Student: What is the target, and where does the binder sit?

Tutor: It is a KTSC domain-containing protein from Pedobacter, possibly just one domain of it. The binder, a nanobody, covers a helical surface and the neighboring strands and loops. Every structure and binding outcome here is computed, not measured.

Student: These are the sequences, each numbered sequentially rather than by an antibody scheme.

Target: MKTRLLNTRNKIVTPSSGTTNHVDYAEHKQVLEIAYTGGKTYHYYNVDLNVWNEYRTEVLNGGSSGVFVNTRIKPVYHNYEQIY

Starting binder: DVQLVESGGGLVQAGGSLRLSCAASGFTYDYNLMYWGRQAPGKGREWVSGILLRSPSTAYASSVKGRFTISRDNAKNTLYLQMNNLKPEDTALYYCVKVRLDDEDGDQGGPPESYWGQGTQVTVSS

Predicted structure:
């Protein structure tokens, strides 16, 4: 079965978020995956590992995925693709 | 016409506290996000903390988490940043940004429309 989802060990499911259903990151490709609650999924390219580590730490410690993505990802990473 | 005016900056000794304010005025939509950024001399801009205005949830940069607290007063249309245990590394121009979010969170992957303040200087001496 072919899928465009990253499905890495970094995947975090975010059921309490009003913005994202899950986030994921492929370290060797530097690709950030965001599945939005509206049903669309995007890949953001050239996302540094440092930024992913901050995102993961914020989400796992109860911080807002929605704040992070809308302030740190969308305004900064303009190389992206809707995959679903 | 959205205007953002920051205040509360100043000179403070390391370990001290400051409270920054960002007064917002003008017509805006209800589904805005606000955040604080900072820029130290000779360095790039650094994101500090943000808050969703309608359903308050927050996020912090790891360098300030536990020391800084973002909050807002809806009646005054004002954003705050409480900064405790300040360090010389926190010296920077602090600015607030108001971000317009579409109602359809899953429809856009690109940068949302934003409005920027001029900033307030924070200087932390050792």
């Amino acid at each position: 079965m072919k899928t465009r989802l990253l499905n890495t060990r970094n995947k975090i499911v975010t059921p309490s978020s009003g913005t994202t259903n899950h986030v994921d990151y492929a370290e060797h490709k530097q690709v950030l995956e965001i599945a939005y609650t509206g049903g669309k999924t995007y890949h953001y390219y050239n996302v540094d590992l440092n930024v992913w580590n901050e995102y993961r730490t914020e989400v796992l410690n109860g911080g807002s995925s929605g704040v992070f993505v809308n302030t740190r990802i969308k305004p900064v990473y303009h190389n992206y693709e809707q995959i679903y | 016409d959205v205007q953002l005016v920051e205040s509360g900056g100043g000179l403070v000794q390391a370990g001290g506290s400051l409270r920054l304010s960002c007064a917002a005025s003008g017509f805006t939509y209800d589904y805005n996000l606000m955040y604080w950024g900072r820029q130290a001399p000779g360095k790039g801009r650094e994101w500090v903390s943000g808050i969703l205005l309608r359903s308050p949830s927050t996020a912090y940069a790891s360098s300030v988490k536990g020391r800084f607290t973002i909050s807002r007063d809806n009646a005054k249309n004002t954003l705050y940043l409480q900064m405790n245990n300040l360090k010389p590394e926190d010296t920077a121009l602090y600015y607030c940004v108001k971000v317009r979010l579409d109602d359809e969170d899953g429809d856009q992957g690109g940068p949302p429309e934003s409005y920027w303040g001029q900033g307030t200087q924070v200087t932390v001496s050792s």

The best design so far serves as the baseline. What does P56→G + G109→P + S114→P do to the binder?

Tutor: It is predicted to be neutral, so the baseline stays. Binder P56 and S114 have no stable contacts, while G109 in CDR3 hydrogen-bonds through its backbone to target Y44. Proline lacks an amide hydrogen and could disturb such bonding, but the variant's placement is uncertain, and contacts cannot explain the tie.

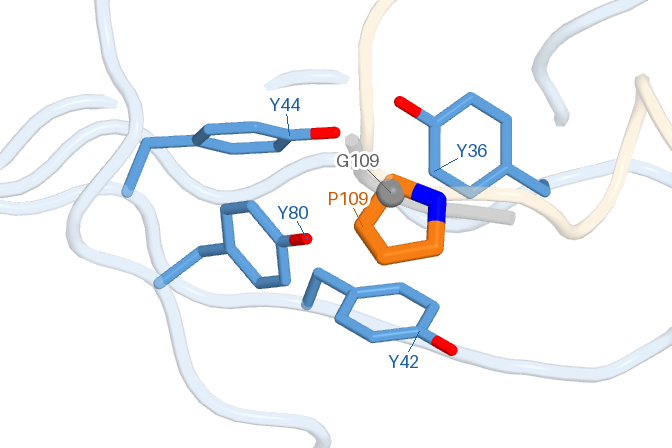
G109→P beside target Y36, Y42, Y44 and Y80, with old side chains gray, new ones orange and target residues blue. Dashes in these pictures mark polar contacts in a single prediction; the text goes by what most predictions agree on, which may be fewer bonds.

Student: What about S57→R + G106→D?

Tutor: This variant outperforms in silico and becomes the baseline. Position 57 in CDR2 gives up its hydrogen bond to target S64, and neither new residue holds a contact. The binder shifts: its L52 meets target F68 and its L53 backbone bonds to target E58, while its L33 and W47 leave target T71. The repositioning may account for the gain.

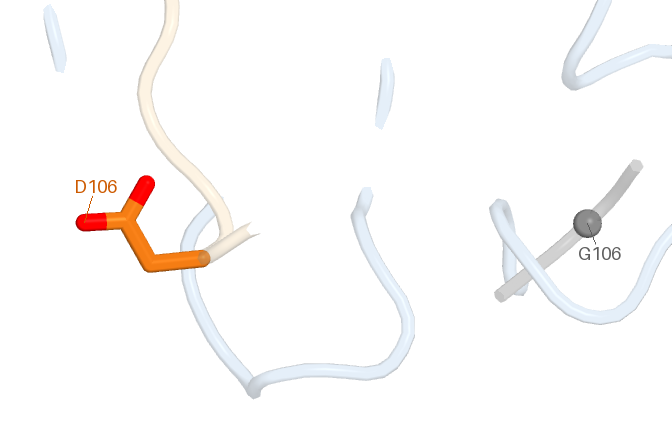
G106→D, with the old binder overlaid on the new pose and no target residue near enough to draw.

Student: And Y35→D + Q108→R?

Tutor: The pair is predicted to be strongly deleterious, with no reliable pose. In the baseline, binder Y35 in CDR1 rests against target T71 and P75, and the Q108 backbone bonds to target K74. Aspartate would put a charge where a ring packs, a plausible cost, though arginine may contribute.

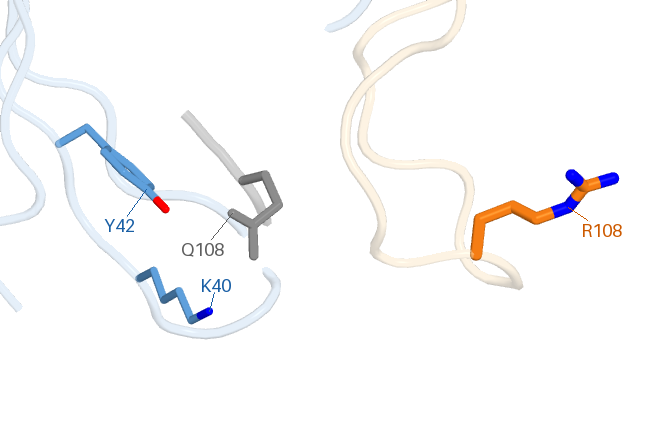
Q108→R near target K40 and Y42, with the variant overlaid on the earlier pose.

Student: How does L33→G + L52→I + L53→Q fare?

Tutor: It comes out neutral in silico and is not kept. Binder G33 only grazes target V67, where leucine packs. I52 adds target T71 to its contacts, and Q53 packs against target E58 and G63, still hydrogen-bonding to E58. Binder R57 gains a salt bridge to E58, while R54 loses target N61. Gains and losses may cancel.

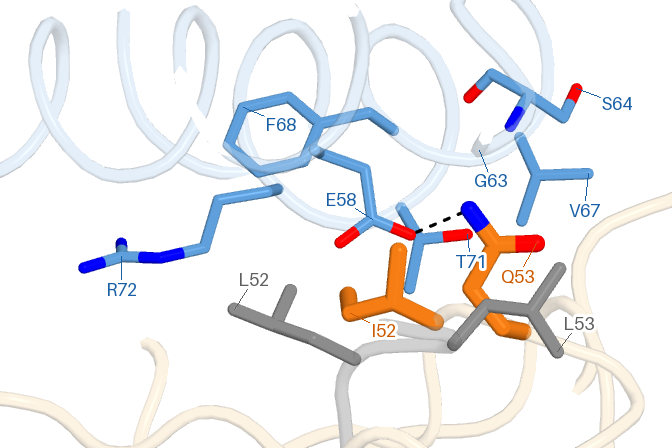
L53→Q and L52→I among target E58, G63, V67, F68 and T71.

Student: What happens with G109→N + P111→D?

Tutor: It underperforms badly in silico and cannot be placed with confidence. The baseline's G109 backbone bonds to target Y42 and Y44, and its P111 brushes target K74, P75 and H78. Replacing both glycine and proline could reshape this stretch of CDR3.

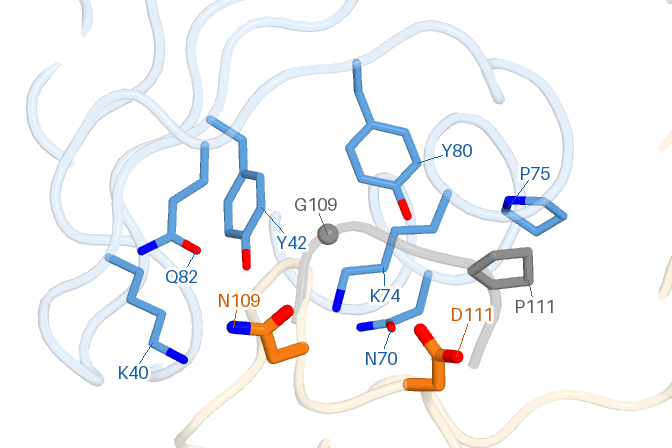
G109→N and P111→D overlaid on the earlier pose, near target Y42, K74, P75 and Y80.

Student: And T58→W + D107→E + S114→Q?

Tutor: These edits are predicted to be beneficial, and all enter the baseline. The pose shifts, and binder W58 forms a backbone-to-backbone hydrogen bond with target S64, where threonine has no lasting contact. The longer E107 keeps aspartate's contacts, reaches target Y36 and bonds to the target G38 backbone. Q114, unlike serine, packs against target P75. Binder L33 also gains target N70 and T71, so no single edit earns the credit.

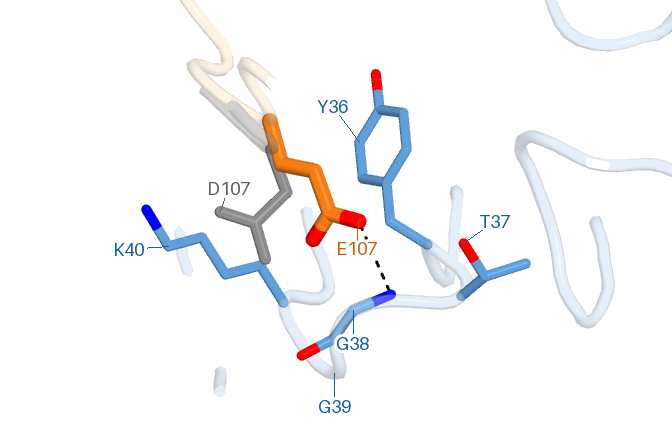
D107→E beside target Y36, G38 and K40.

Student: What does L53→I + P56→G + Q108→G give?

Tutor: A variant that underperforms in silico and is dropped. Binder positions 53 and 56 hold no contact before or after, and G108 keeps the backbone bond to target K74. Elsewhere, binder W47 and A59 lose target F68, and E107 loses target Y36. That lost aromatic packing may outweigh new CDR2 contacts around target G63.

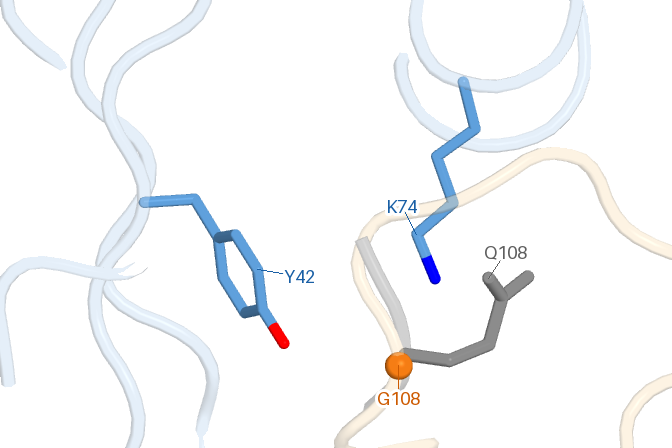
Q108→G near target Y42 and K74.

Student: And R54→K + Q108→G?

Tutor: This is predicted to be severely deleterious. Neither arginine nor lysine at binder position 54 engages the target, and the bond from 108 to target K74 survives. Binder W47 and A59 again lose target F68, and the E107 backbone loses target Y42. The harm looks indirect, and its size is hard to explain from these contacts.

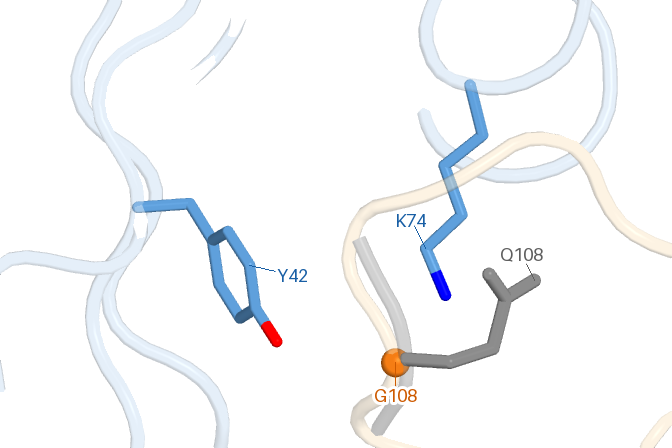
Q108→G with target Y42 and K74.

Student: What about Y35→S + P112→W?

Tutor: It underperforms by a wide margin in silico. Binder position 35 still touches target T71, and 112 still touches target K74 and P75, but E107 loses target Y36 and G38. Serine offers less surface than tyrosine, and tryptophan may distort a loop that proline stiffens. Touching the same partners need not mean fitting them equally well.

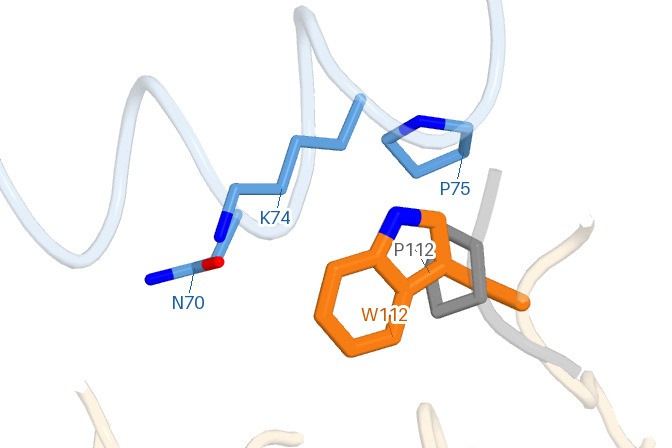
P112→W beside target N70, K74 and P75.

Student: How about R100→E + Q108→G + G110→M?

Tutor: The prediction is beneficial, making this the baseline. At binder position 110, a backbone bond to target Y80 gives way to methionine packing against that tyrosine, and P111 joins in. A flexible nonpolar chain suits an aromatic ring, which may offset E107 losing target Y36 and Y42. Position 100 stays out of contact, and G108 still bonds to target K74. Since Q108→G also appears in two poorer variants, its own effect is unresolved.

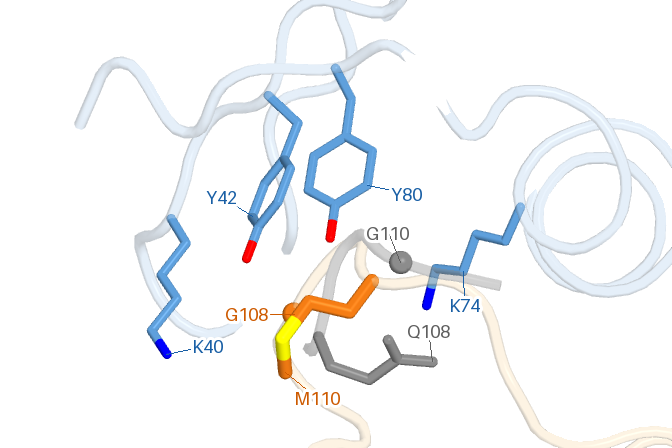
Q108→G and G110→M near target K40, Y42, K74 and Y80.

Student: And G109→P + M110→L + P112→E?

Tutor: The model finds it strongly deleterious and gives no dependable pose. The baseline uses these residues to bond to target Y42 and Y44, pack on Y80, and cover K74 and P75, respectively. G109→P also occurs in a neutral variant, so it cannot simply take the blame. Altering all three may be too much for the loop.

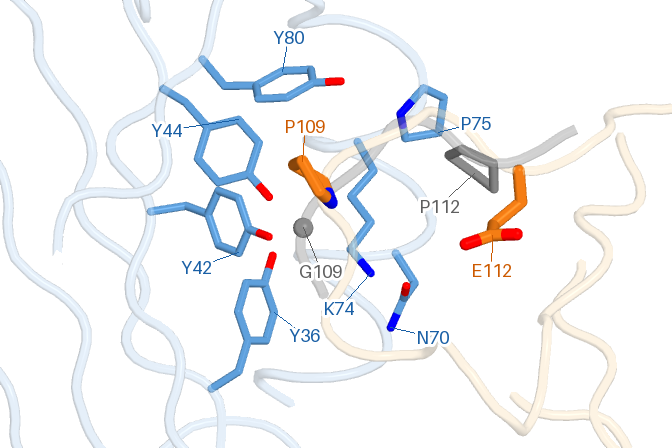
G109→P and P112→E near target Y42, Y44, K74, P75 and Y80.

Student: What does G50→E + I51→K do?

Tutor: It underperforms sharply in silico, and its position on the target is unclear. Both original CDR2 residues lightly touch target V67, and G50 also grazes target T71. Long charged side chains might crowd this uncharged patch or upset the nanobody's own fold.

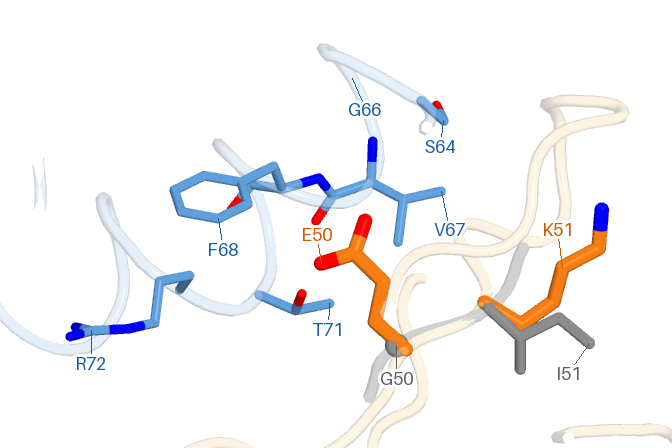
G50→E and I51→K overlaid on the earlier pose, near target V67, F68 and T71.

Student: And M34→Y + Y35→L?

Tutor: A heavily deleterious effect is predicted, with no trustworthy pose. In the baseline, binder Y35 packs against target T71 and M34 skims it. Leucine may not reproduce tyrosine's fit, or a ring at 34 may strain the binder's core.

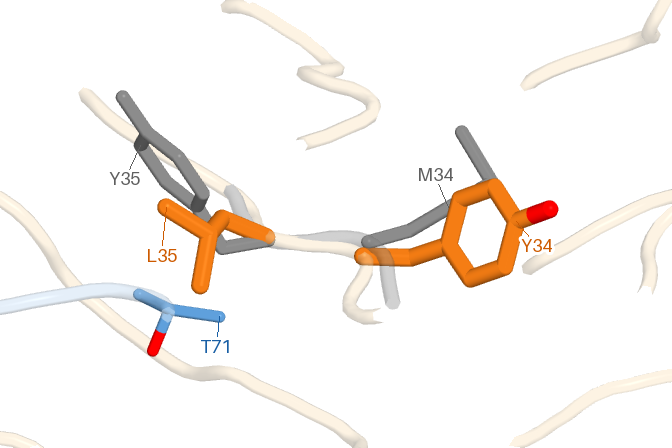
Y35→L and M34→Y overlaid on the earlier pose, beside target T71.

Student: How does Y35→F + P111→N compare?

Tutor: It greatly underperforms the baseline in silico. Binder F35 still packs against target T71. N111 adds a hydrogen bond to target H78 but abandons proline's contact with target Y80, and binder P112 loses target P75. The new bond may be poor payment for that packing, though tyrosine's missing hydroxyl could matter too.

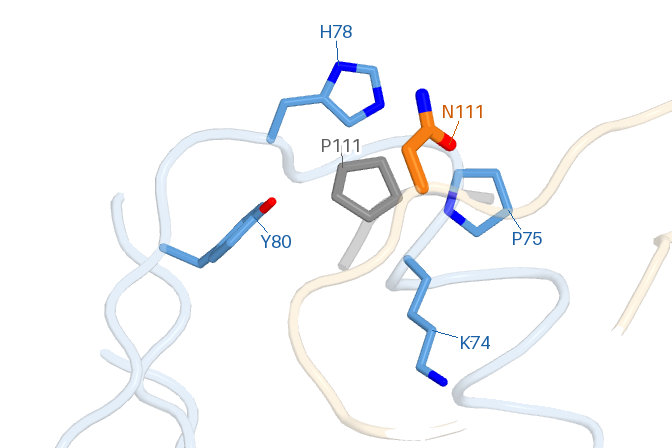
P111→N among target K74, P75, H78 and Y80.

Student: And Y29→F + N32→S?

Tutor: This one outperforms in silico and is carried forward. Neither CDR1 position has a lasting target contact before or after, so contacts do not explain the gain. An effect on the loop's own shape is possible.

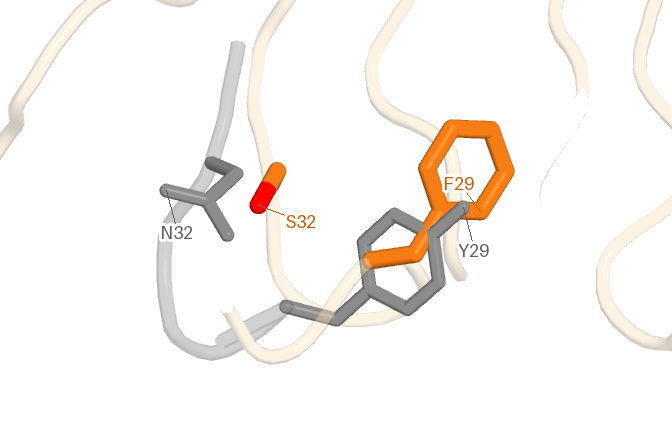
Y29→F and N32→S, with no target residue near enough to draw.

Student: What about L33→F + G108→Y + G109→V?

Tutor: It is predicted to be highly deleterious, and no pose is convincing. Binder L33 fits against target V67, N70 and T71, while the two glycines bond through their backbones to target K74 and Y44. Each replacement adds bulk, which could crowd either patch.

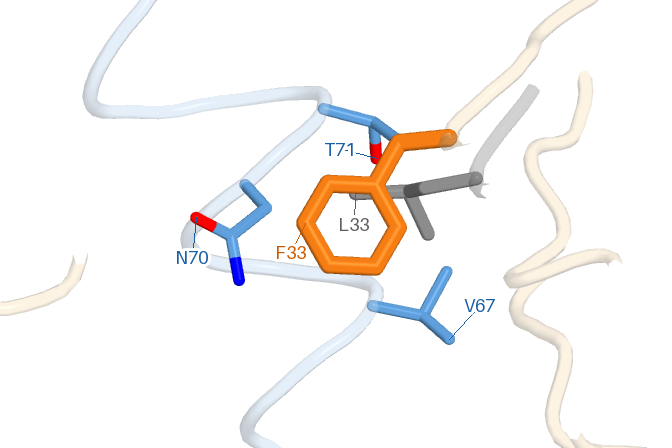
L33→F beside target V67, N70 and T71.

Student: Which design is best overall?

Tutor: The baseline that gains Y29→F + N32→S. It also carries S57→R + G106→D, T58→W + D107→E + S114→Q, and R100→E + Q108→G + G110→M. It far outperforms the start in silico, with a confidently predicted interface.

Best design: DVQLVESGGGLVQAGGSLRLSCAASGFTFDYSLMYWGRQAPGKGREWVSGILLRSPRWAYASSVKGRFTISRDNAKNTLYLQMNNLKPEDTALYYCVKVELDDEDDEGGMPPEQYWGQGTQVTVSS

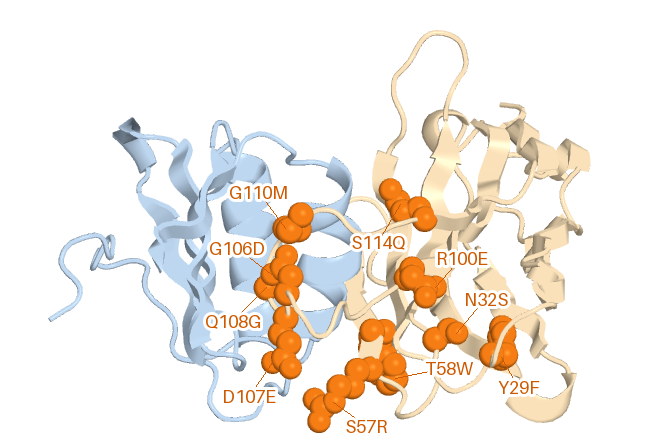
The final complex, with the target pale blue, the binder pale orange and side chains that differ from the start as orange spheres.

Student: So what does this target want from a binder?

Tutor: The predictions favor nonpolar and aromatic packing on the helical patch of target V67, F68, N70 and T71, supplied by binder L33, Y35, W47, A59 and L101. Binder W47 also hydrogen-bonds to T71, K65 forms a salt bridge with target E58, and the W58 backbone pairs with target S64.

In CDR3, they favor glycines at 108 and 109, whose backbones bond to target K74 and Y44, then methionine at 110 against target Y42 and Y80. Prolines at 111 and 112 cover target H78, Y80, K74 and P75, with Q114 also on P75.

They disfavor variants that replace binder Y35, P111 or P112, put charges at 50 and 51, or loosen the packing on target F68. No variant replacing G109 has a reliable pose. Because the edits come in groups, each of these preferences is an inference.